User: The target is a type III secretion system chaperone from Bilophila.

Target sequence: MELYDLFKETLESLSIDNSFITPDTLSVEISLEGKQPIIMEKMPDVDLIAFTGILCRYPDKETLYPLFELLLNVHAYGVATQGCFFAANSETSQIIFHSLVTSETMTPEQLAEIARNFSASFTLWHEAYRSGEIENMLPKNQDMDVPYTTSMIRA

Starting minibinder: MPDSRPFDPRALRAALRGPDTARRFARDRLGFDAVDVEILRAEDDVVSVFLEDAAGRAIRLTAEGDRLIIEIIPPDGSDSAIIVIRMR

This is the structural model for those sequences.
Amino acid sequence: MELYDLFKETLESLSIDNSFITPDTLSVEISLEGKQPIIMEKMPDVDLIAFTGILCRYPDKETLYPLFELLLNVHAYGVATQGCFFAANSETSQIIFHSLVTSETMTPEQLAEIARNFSASFTLWHEAYRSGEIENMLPKNQDMDVPYTTSMIRA
Amino acid sequence: MPDSRPFDPRALRAALRGPDTARRFARDRLGFDAVDVEILRAEDDVVSVFLEDAAGRAIRLTAEGDRLIIEIIPPDGSDSAIIVIRMR
Repeated sequence: MELYDLFKETLESLSIDNSFITPDTLSVEISLEGKQPIIMEKMPDVDLIAFTGILCRYPDKETLYPLFELLLNVHAYGVATQGCFFAANSETSQIIFHSLVTSETMTPEQLAEIARNFSASFTLWHEAYRSGEIENMLPKNQDMDVPYTTSMIRA
Repeated sequence: MPDSRPFDPRALRAALRGPDTARRFARDRLGFDAVDVEILRAEDDVVSVFLEDAAGRAIRLTAEGDRLIIEIIPPDGSDSAIIVIRMR
């Protein structure tokens, strides 16, 4: 199935109007059930589809670097984020939440289910960030000997 | 495969500044037969237009930089998409 057809049928599976999907489509931003928008796009030159949520724009430097360390701790070992990851995009000054999936054998129904699950996960993290509660999302297993976790909590 | 050409950013911003030219663009390039057109924003570097067809289906087009942004406005407030197309 061509990528453009895959995106088109994925939107159909989500019951979203797909009339304007073209081969020149860069990305599709999807808003499900009043949740935070997510972005679905094909990665260039590889058979991967990326899901992206924009967590925030860069805060000031005093906040930014501690936030980087916190978010890196949060997705360590993949447990708390269920295999998704945080990243910094310096070109846009944005911190993003990301997941990558293969496009090779993907059906529209599978991609739609992935989109629903990513939307739910990103909304959880976005709300935790906005409420200042990301540290409450860390796994309690602090005995994994990750010392930077304790240093980020200090004032 | 009519009119699969990339969109020219400057020409698109010019077309969307007028209701008649925006209506023609939407019909010819997007297959959207608008009966009502409203220019929402017309600045040097960004133009935004609202279009509605006879069935009450609506879209908002924004031409900004090298991007055409198509917001699909569902009639009942259901789930929606915004489609981003690179121009050039």

Advisor: All structures and binding changes discussed here are computed, and none has been confirmed by measurement.

User: Would I83W be a predicted step backward for this binder?

Advisor: Yes, predicted binding worsens sharply. Ile83, in the binder's fifth strand, rests against the target's Phe20 and Ile21. With tryptophan, no reliable complex emerges. The large ring probably cannot fit where isoleucine does.

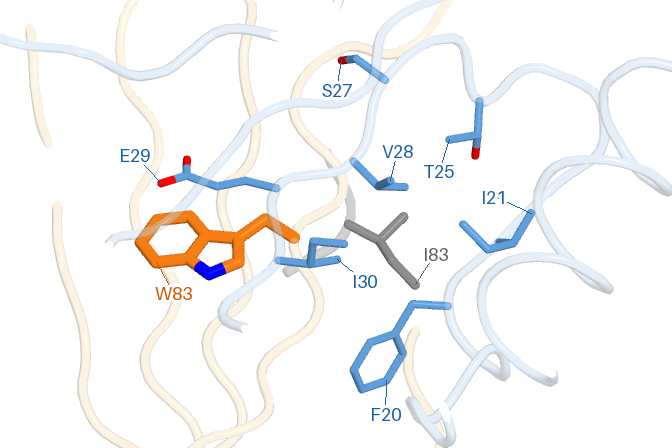
I83W near the target's Phe20 and Ile21, with the old side chain gray, the new one orange and target residues blue. Here and below, any dashes link polar atoms that lie close in one sampled model; the description keeps to bonds found in a majority of the models.

User: Weaker or stronger in the predictions: the binder with I70V?

Advisor: Neither. Valine in the fourth strand still touches the target's Phe20, and binder Ile83 adds a contact with target Thr25. The site seems to tolerate a slightly smaller hydrophobic group. The starting design stays.

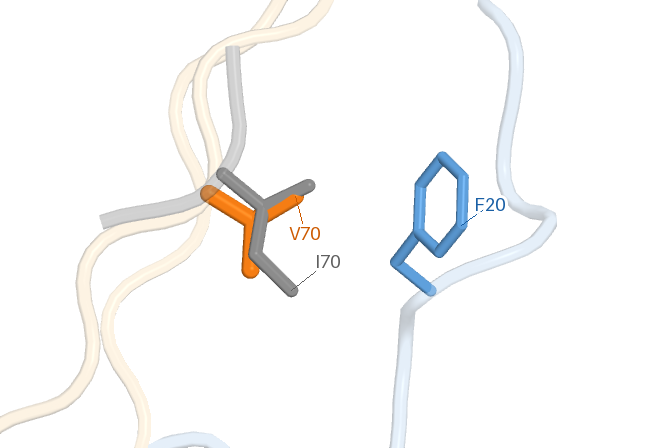
I70V beside the target's Phe20.

User: Up, down, or flat: predicted binding after I85E?

Advisor: Far down. Ile85, in the fifth strand, lies against the target's Asp24, and the glutamate variant has no convincing placement. Repulsion between the acids could contribute, as could losing isoleucine's shape.

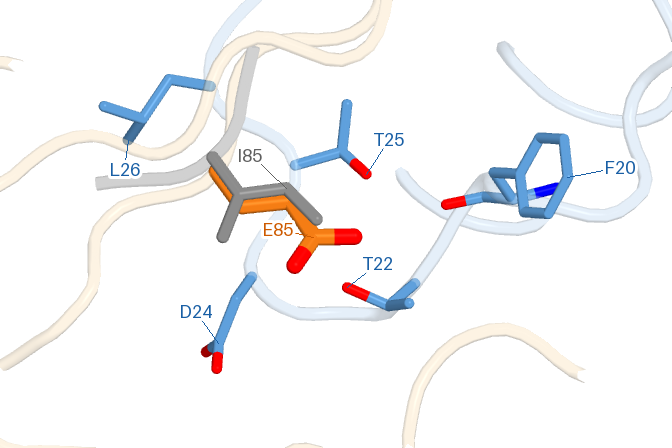
I85E near the target's Asp24, Thr25 and Leu26.

User: What happens to modelled binding if we go with S4H/S80H/I83W?

Advisor: It gets much weaker, with no dependable pose. Originally, the binder's loop residue Ser4 grazes target Asp24, and its Ser80 shares a backbone hydrogen bond with target Ser31. I83W alone already does comparable damage, so we learn little about the histidines.

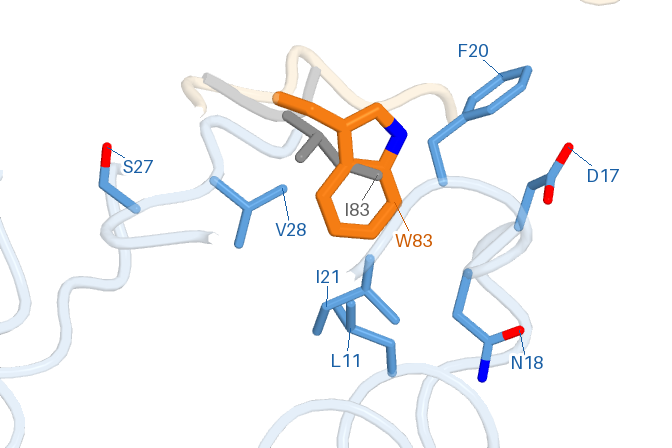
I83W near the target's Phe20, Ile21 and Val28.

User: Is L30E/D79F/A81Y predicted to improve on the best design so far?

Advisor: No, it is a large step backward, and the binding arrangement becomes uncertain. Leu30, in the binder's second helix, normally covers target Phe20. Its loop residue Asp79 touches target Ile16 and Leu32 and hydrogen-bonds to the Glu33 backbone, while Ala81, in the fifth strand, brushes target Ile16, Val28 and Glu29. Charge beside an aromatic ring, a lost hydrogen bond or crowding could each be responsible.

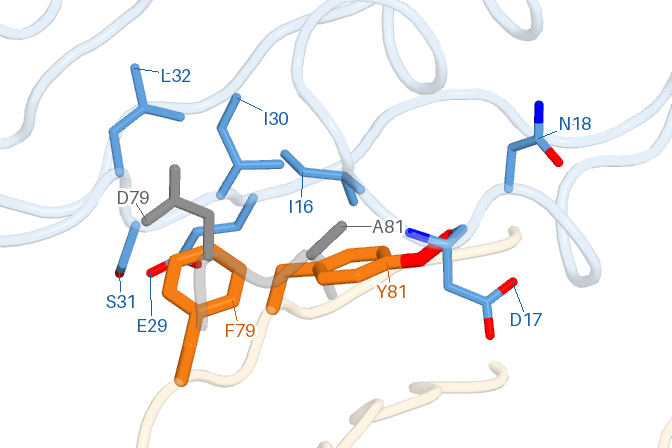
A81Y and D79F near the target's Ile16, Glu29 and Leu32.

User: Would R57L/A81M/R86M be expected to set the binder back?

Advisor: Yes, badly, and no trustworthy complex is predicted. Leucine cannot keep the salt bridge from Arg57, in the third strand, to target Asp17. The design also enlarges Ala81 and replaces Arg86, which lies against target Leu26. The salt bridge is a plausible culprit, but the mutations cannot be separated.

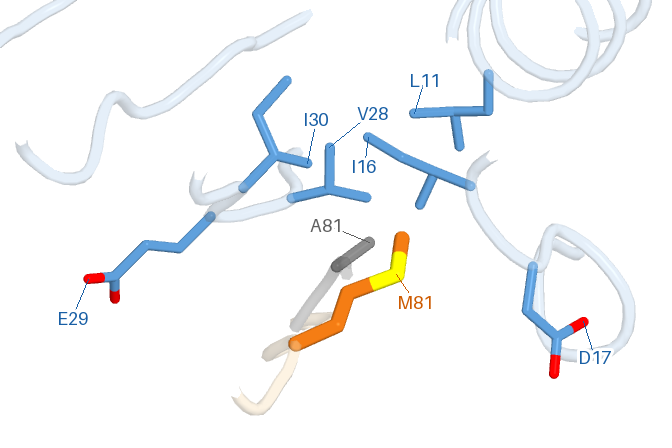
A81M near the target's Leu11, Ile16 and Val28.

User: Weaker or stronger, as modelled: the binder with L30A/D79S/A81S?

Advisor: Weaker, again without a well-defined pose. Alanine offers less surface to target Phe20, serine at 79 may not reach the target's Glu33 backbone, and serine at 81 brings a polar group near hydrophobic residues. Any of these might matter.

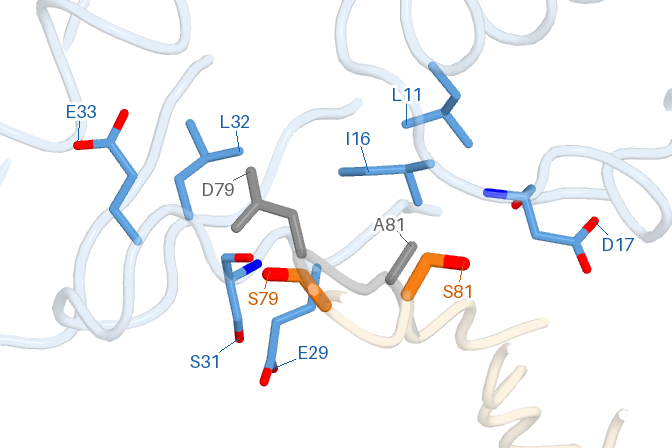
D79S and A81S near the target's Ile16, Leu32 and Glu33, with the variant laid onto the earlier design's pose.

User: Up, down, or flat: computed binding after V84W?

Advisor: Down. Val84 pairs its backbone with the target's Leu26 and Ser27, joining the binder's fifth strand to a target strand. The tryptophan variant has no reliable pose. Valine suits strands well, and a bulky replacement may disturb that pairing.

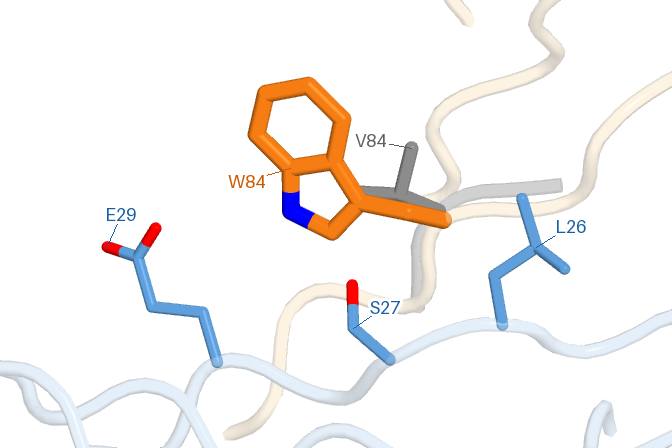
V84W beside the target's Leu26, Ser27 and Glu29.

User: What happens to predicted binding with I82R?

Advisor: It is roughly unchanged. Arginine keeps this strand position's backbone hydrogen bond and packing with target Glu29 and adds a salt bridge to it. Binder Ala81 and Ile83 also pick up target Leu11 and Thr25, respectively. The salt bridge may only repay the cost of shedding water and restraining a flexible side chain. The starting design remains the best design so far.

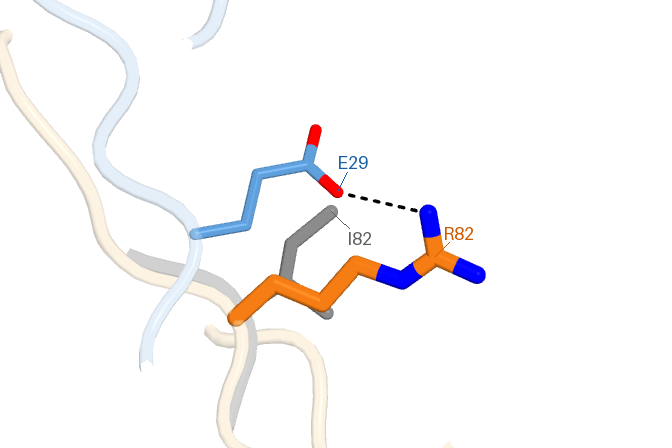
I82R beside the target's Glu29.

User: Is the D79N variant predicted to be an improvement?

Advisor: Yes, a large one. Asparagine retains the packing with target Ile16 and Leu32 and the hydrogen bond to the Glu33 backbone, and adds one to the backbone of target Leu14. Elsewhere, binder Arg67 meets target Leu26. Asparagine is nearly the same size as aspartate, but it is neutral and can donate hydrogen bonds, which likely suits this partly hydrophobic site on an acidic target. D79N is carried forward.

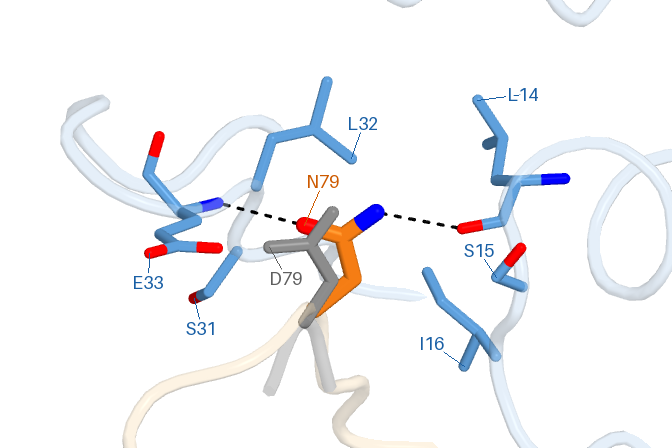
D79N among the target's Leu14, Ile16, Leu32 and Glu33.

User: Would adding S4R/D8T/I72Q be a step backward in the predictions?

Advisor: Yes, a big one, despite some attractive contacts. The binder's position 4, previously without a steady partner, forms a salt bridge with target Asp24. Gln72, in the fourth strand, keeps isoleucine's contacts with target Asp17 and Phe20 and adds a hydrogen bond to the Asp17 backbone. Loop position 8 has no lasting target contact either way. Binder Ile83 gains target Thr25, while Arg67 loses target Leu26. These contacts do not explain such a drop.

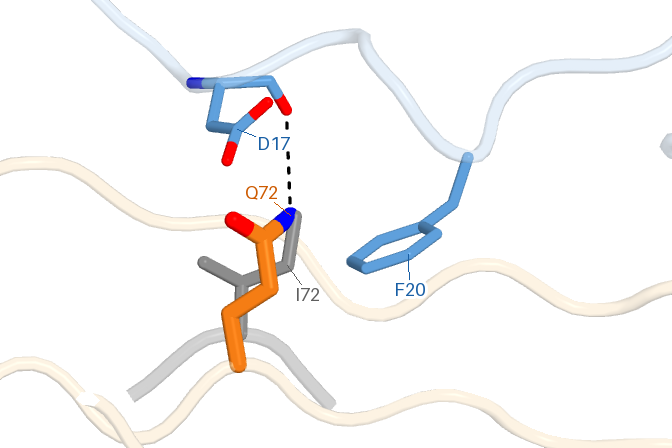
I72Q beside the target's Asp17 and Phe20.

User: Weaker or stronger, by prediction: the D79N binder with S4R/A55S/I72Q?

Advisor: Stronger. Gln72 again hydrogen-bonds to the target's Asp17 backbone and touches Phe20, though it no longer packs against Asp17. Arg4 now sits near target Lys8, a like charge, and loop position 55 has no steady target contact before or after. The hydrogen bond may help, but no mutation is isolated. The contrast with the previous design suggests that D8T hurts, A55S helps, or both. This becomes the best design so far.

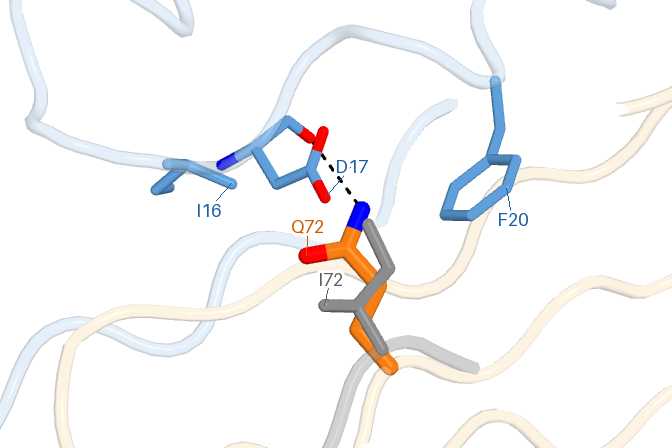
I72Q near the target's Ile16, Asp17 and Phe20.

User: Up, down, or flat: expected binding after R24A?

Advisor: Flat. Neither arginine nor alanine at this position in the binder's second helix makes a lasting target contact, which probably explains the indifference. Arg24 stays.

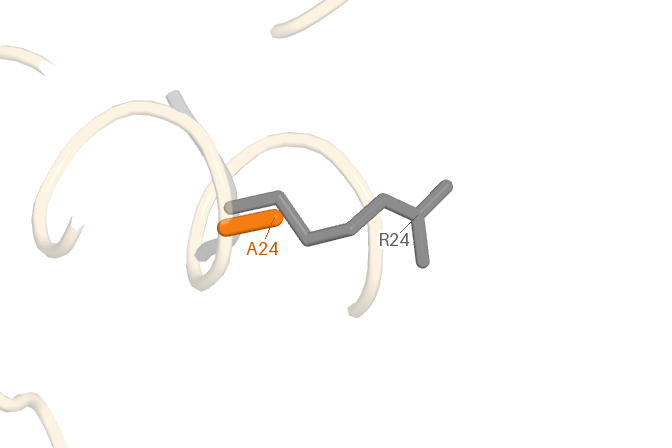
R24A, with no target residue close enough to be drawn.

User: What happens to modelled binding if we go with D8T alone?

Advisor: It gets much weaker. Neither residue has a steady target contact, yet the interface shifts. Binder Arg67 loses target Leu26, and the hydrogen bonds from binder Gln72 and Arg86 to the target's Asp17 and Asp24 backbones disappear. Binder Ile83 gains target Thr25 and Val28. Asp8 may support the binder's own structure, an inference that also fits the result for S4R/D8T/I72Q.

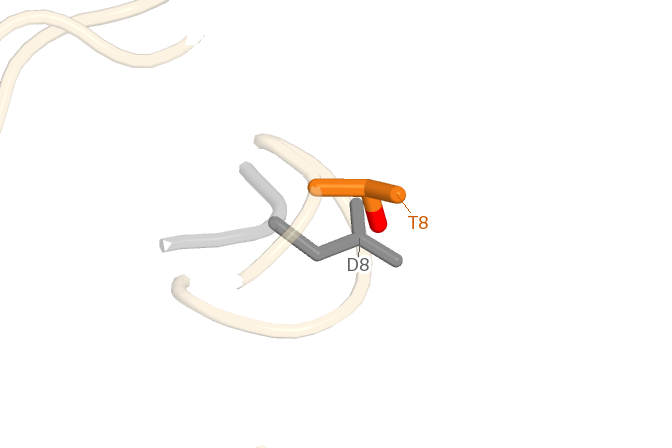
D8T, with the old binder laid onto the new pose and no target residue close enough to be drawn.

User: Is I85V predicted to improve on the best design so far?

Advisor: No, it is a large step backward. Valine still touches target Asp24, while binder Gln72 and Ile83 add packing with target Asp17 and Thr25, respectively. The contacts offer no clear explanation. Since glutamate also fares poorly here, isoleucine's particular size and shape may matter.

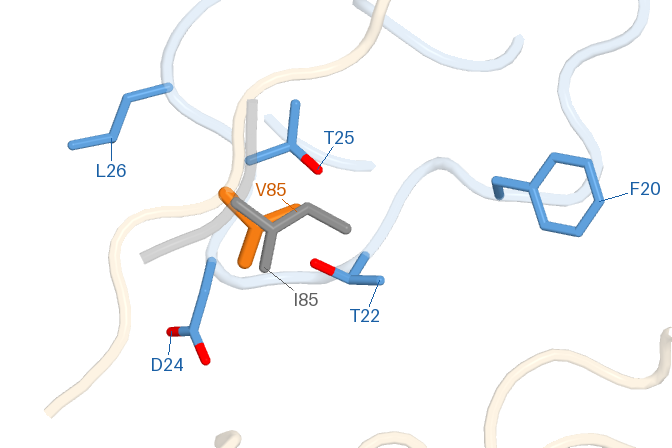
I85V near the target's Asp24, Thr25 and Leu26.

User: Which design is best overall, and what does this target want?

Advisor: The best carries S4R/A55S/I72Q/D79N and is predicted to bind far better than the starting design, with a confidently modelled interface.

Final sequence: MPDRRPFDPRALRAALRGPDTARRFARDRLGFDAVDVEILRAEDDVVSVFLEDASGRAIRLTAEGDRLIIEQIPPDGSNSAIIVIRMR

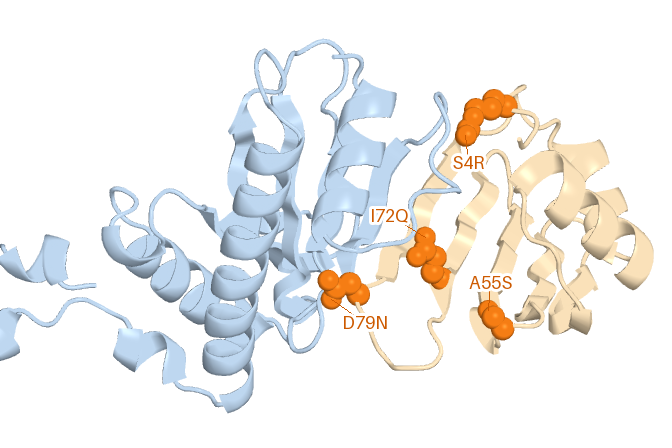
The final complex, with the target pale blue, the binder pale orange and side chains that differ from the start as orange spheres.

The predictions favor a binder strand that pairs with the target's backbone through positions 80, 82, 84 and 86, alongside hydrophobic cover for target Phe20 from binder Leu30, Phe32, Ile59, Ile70 and Ile83. Valine is tolerated at 70 and arginine at 82, but Ile83, Val84 and Ile85 are best kept.

Around that core, the clearest predicted gain comes from neutral Asn79, which bonds to the target's Leu14 and Glu33 backbones. Binder Arg57 and Gln72 engage target Asp17, and binder Arg67 and Arg86 rest on target Leu26, though their individual contributions are unresolved.

The predictions argue against tryptophan at binder position 83 or 84, glutamate or valine at 85, and threonine in place of Asp8, even though that residue has no steady contact with the target.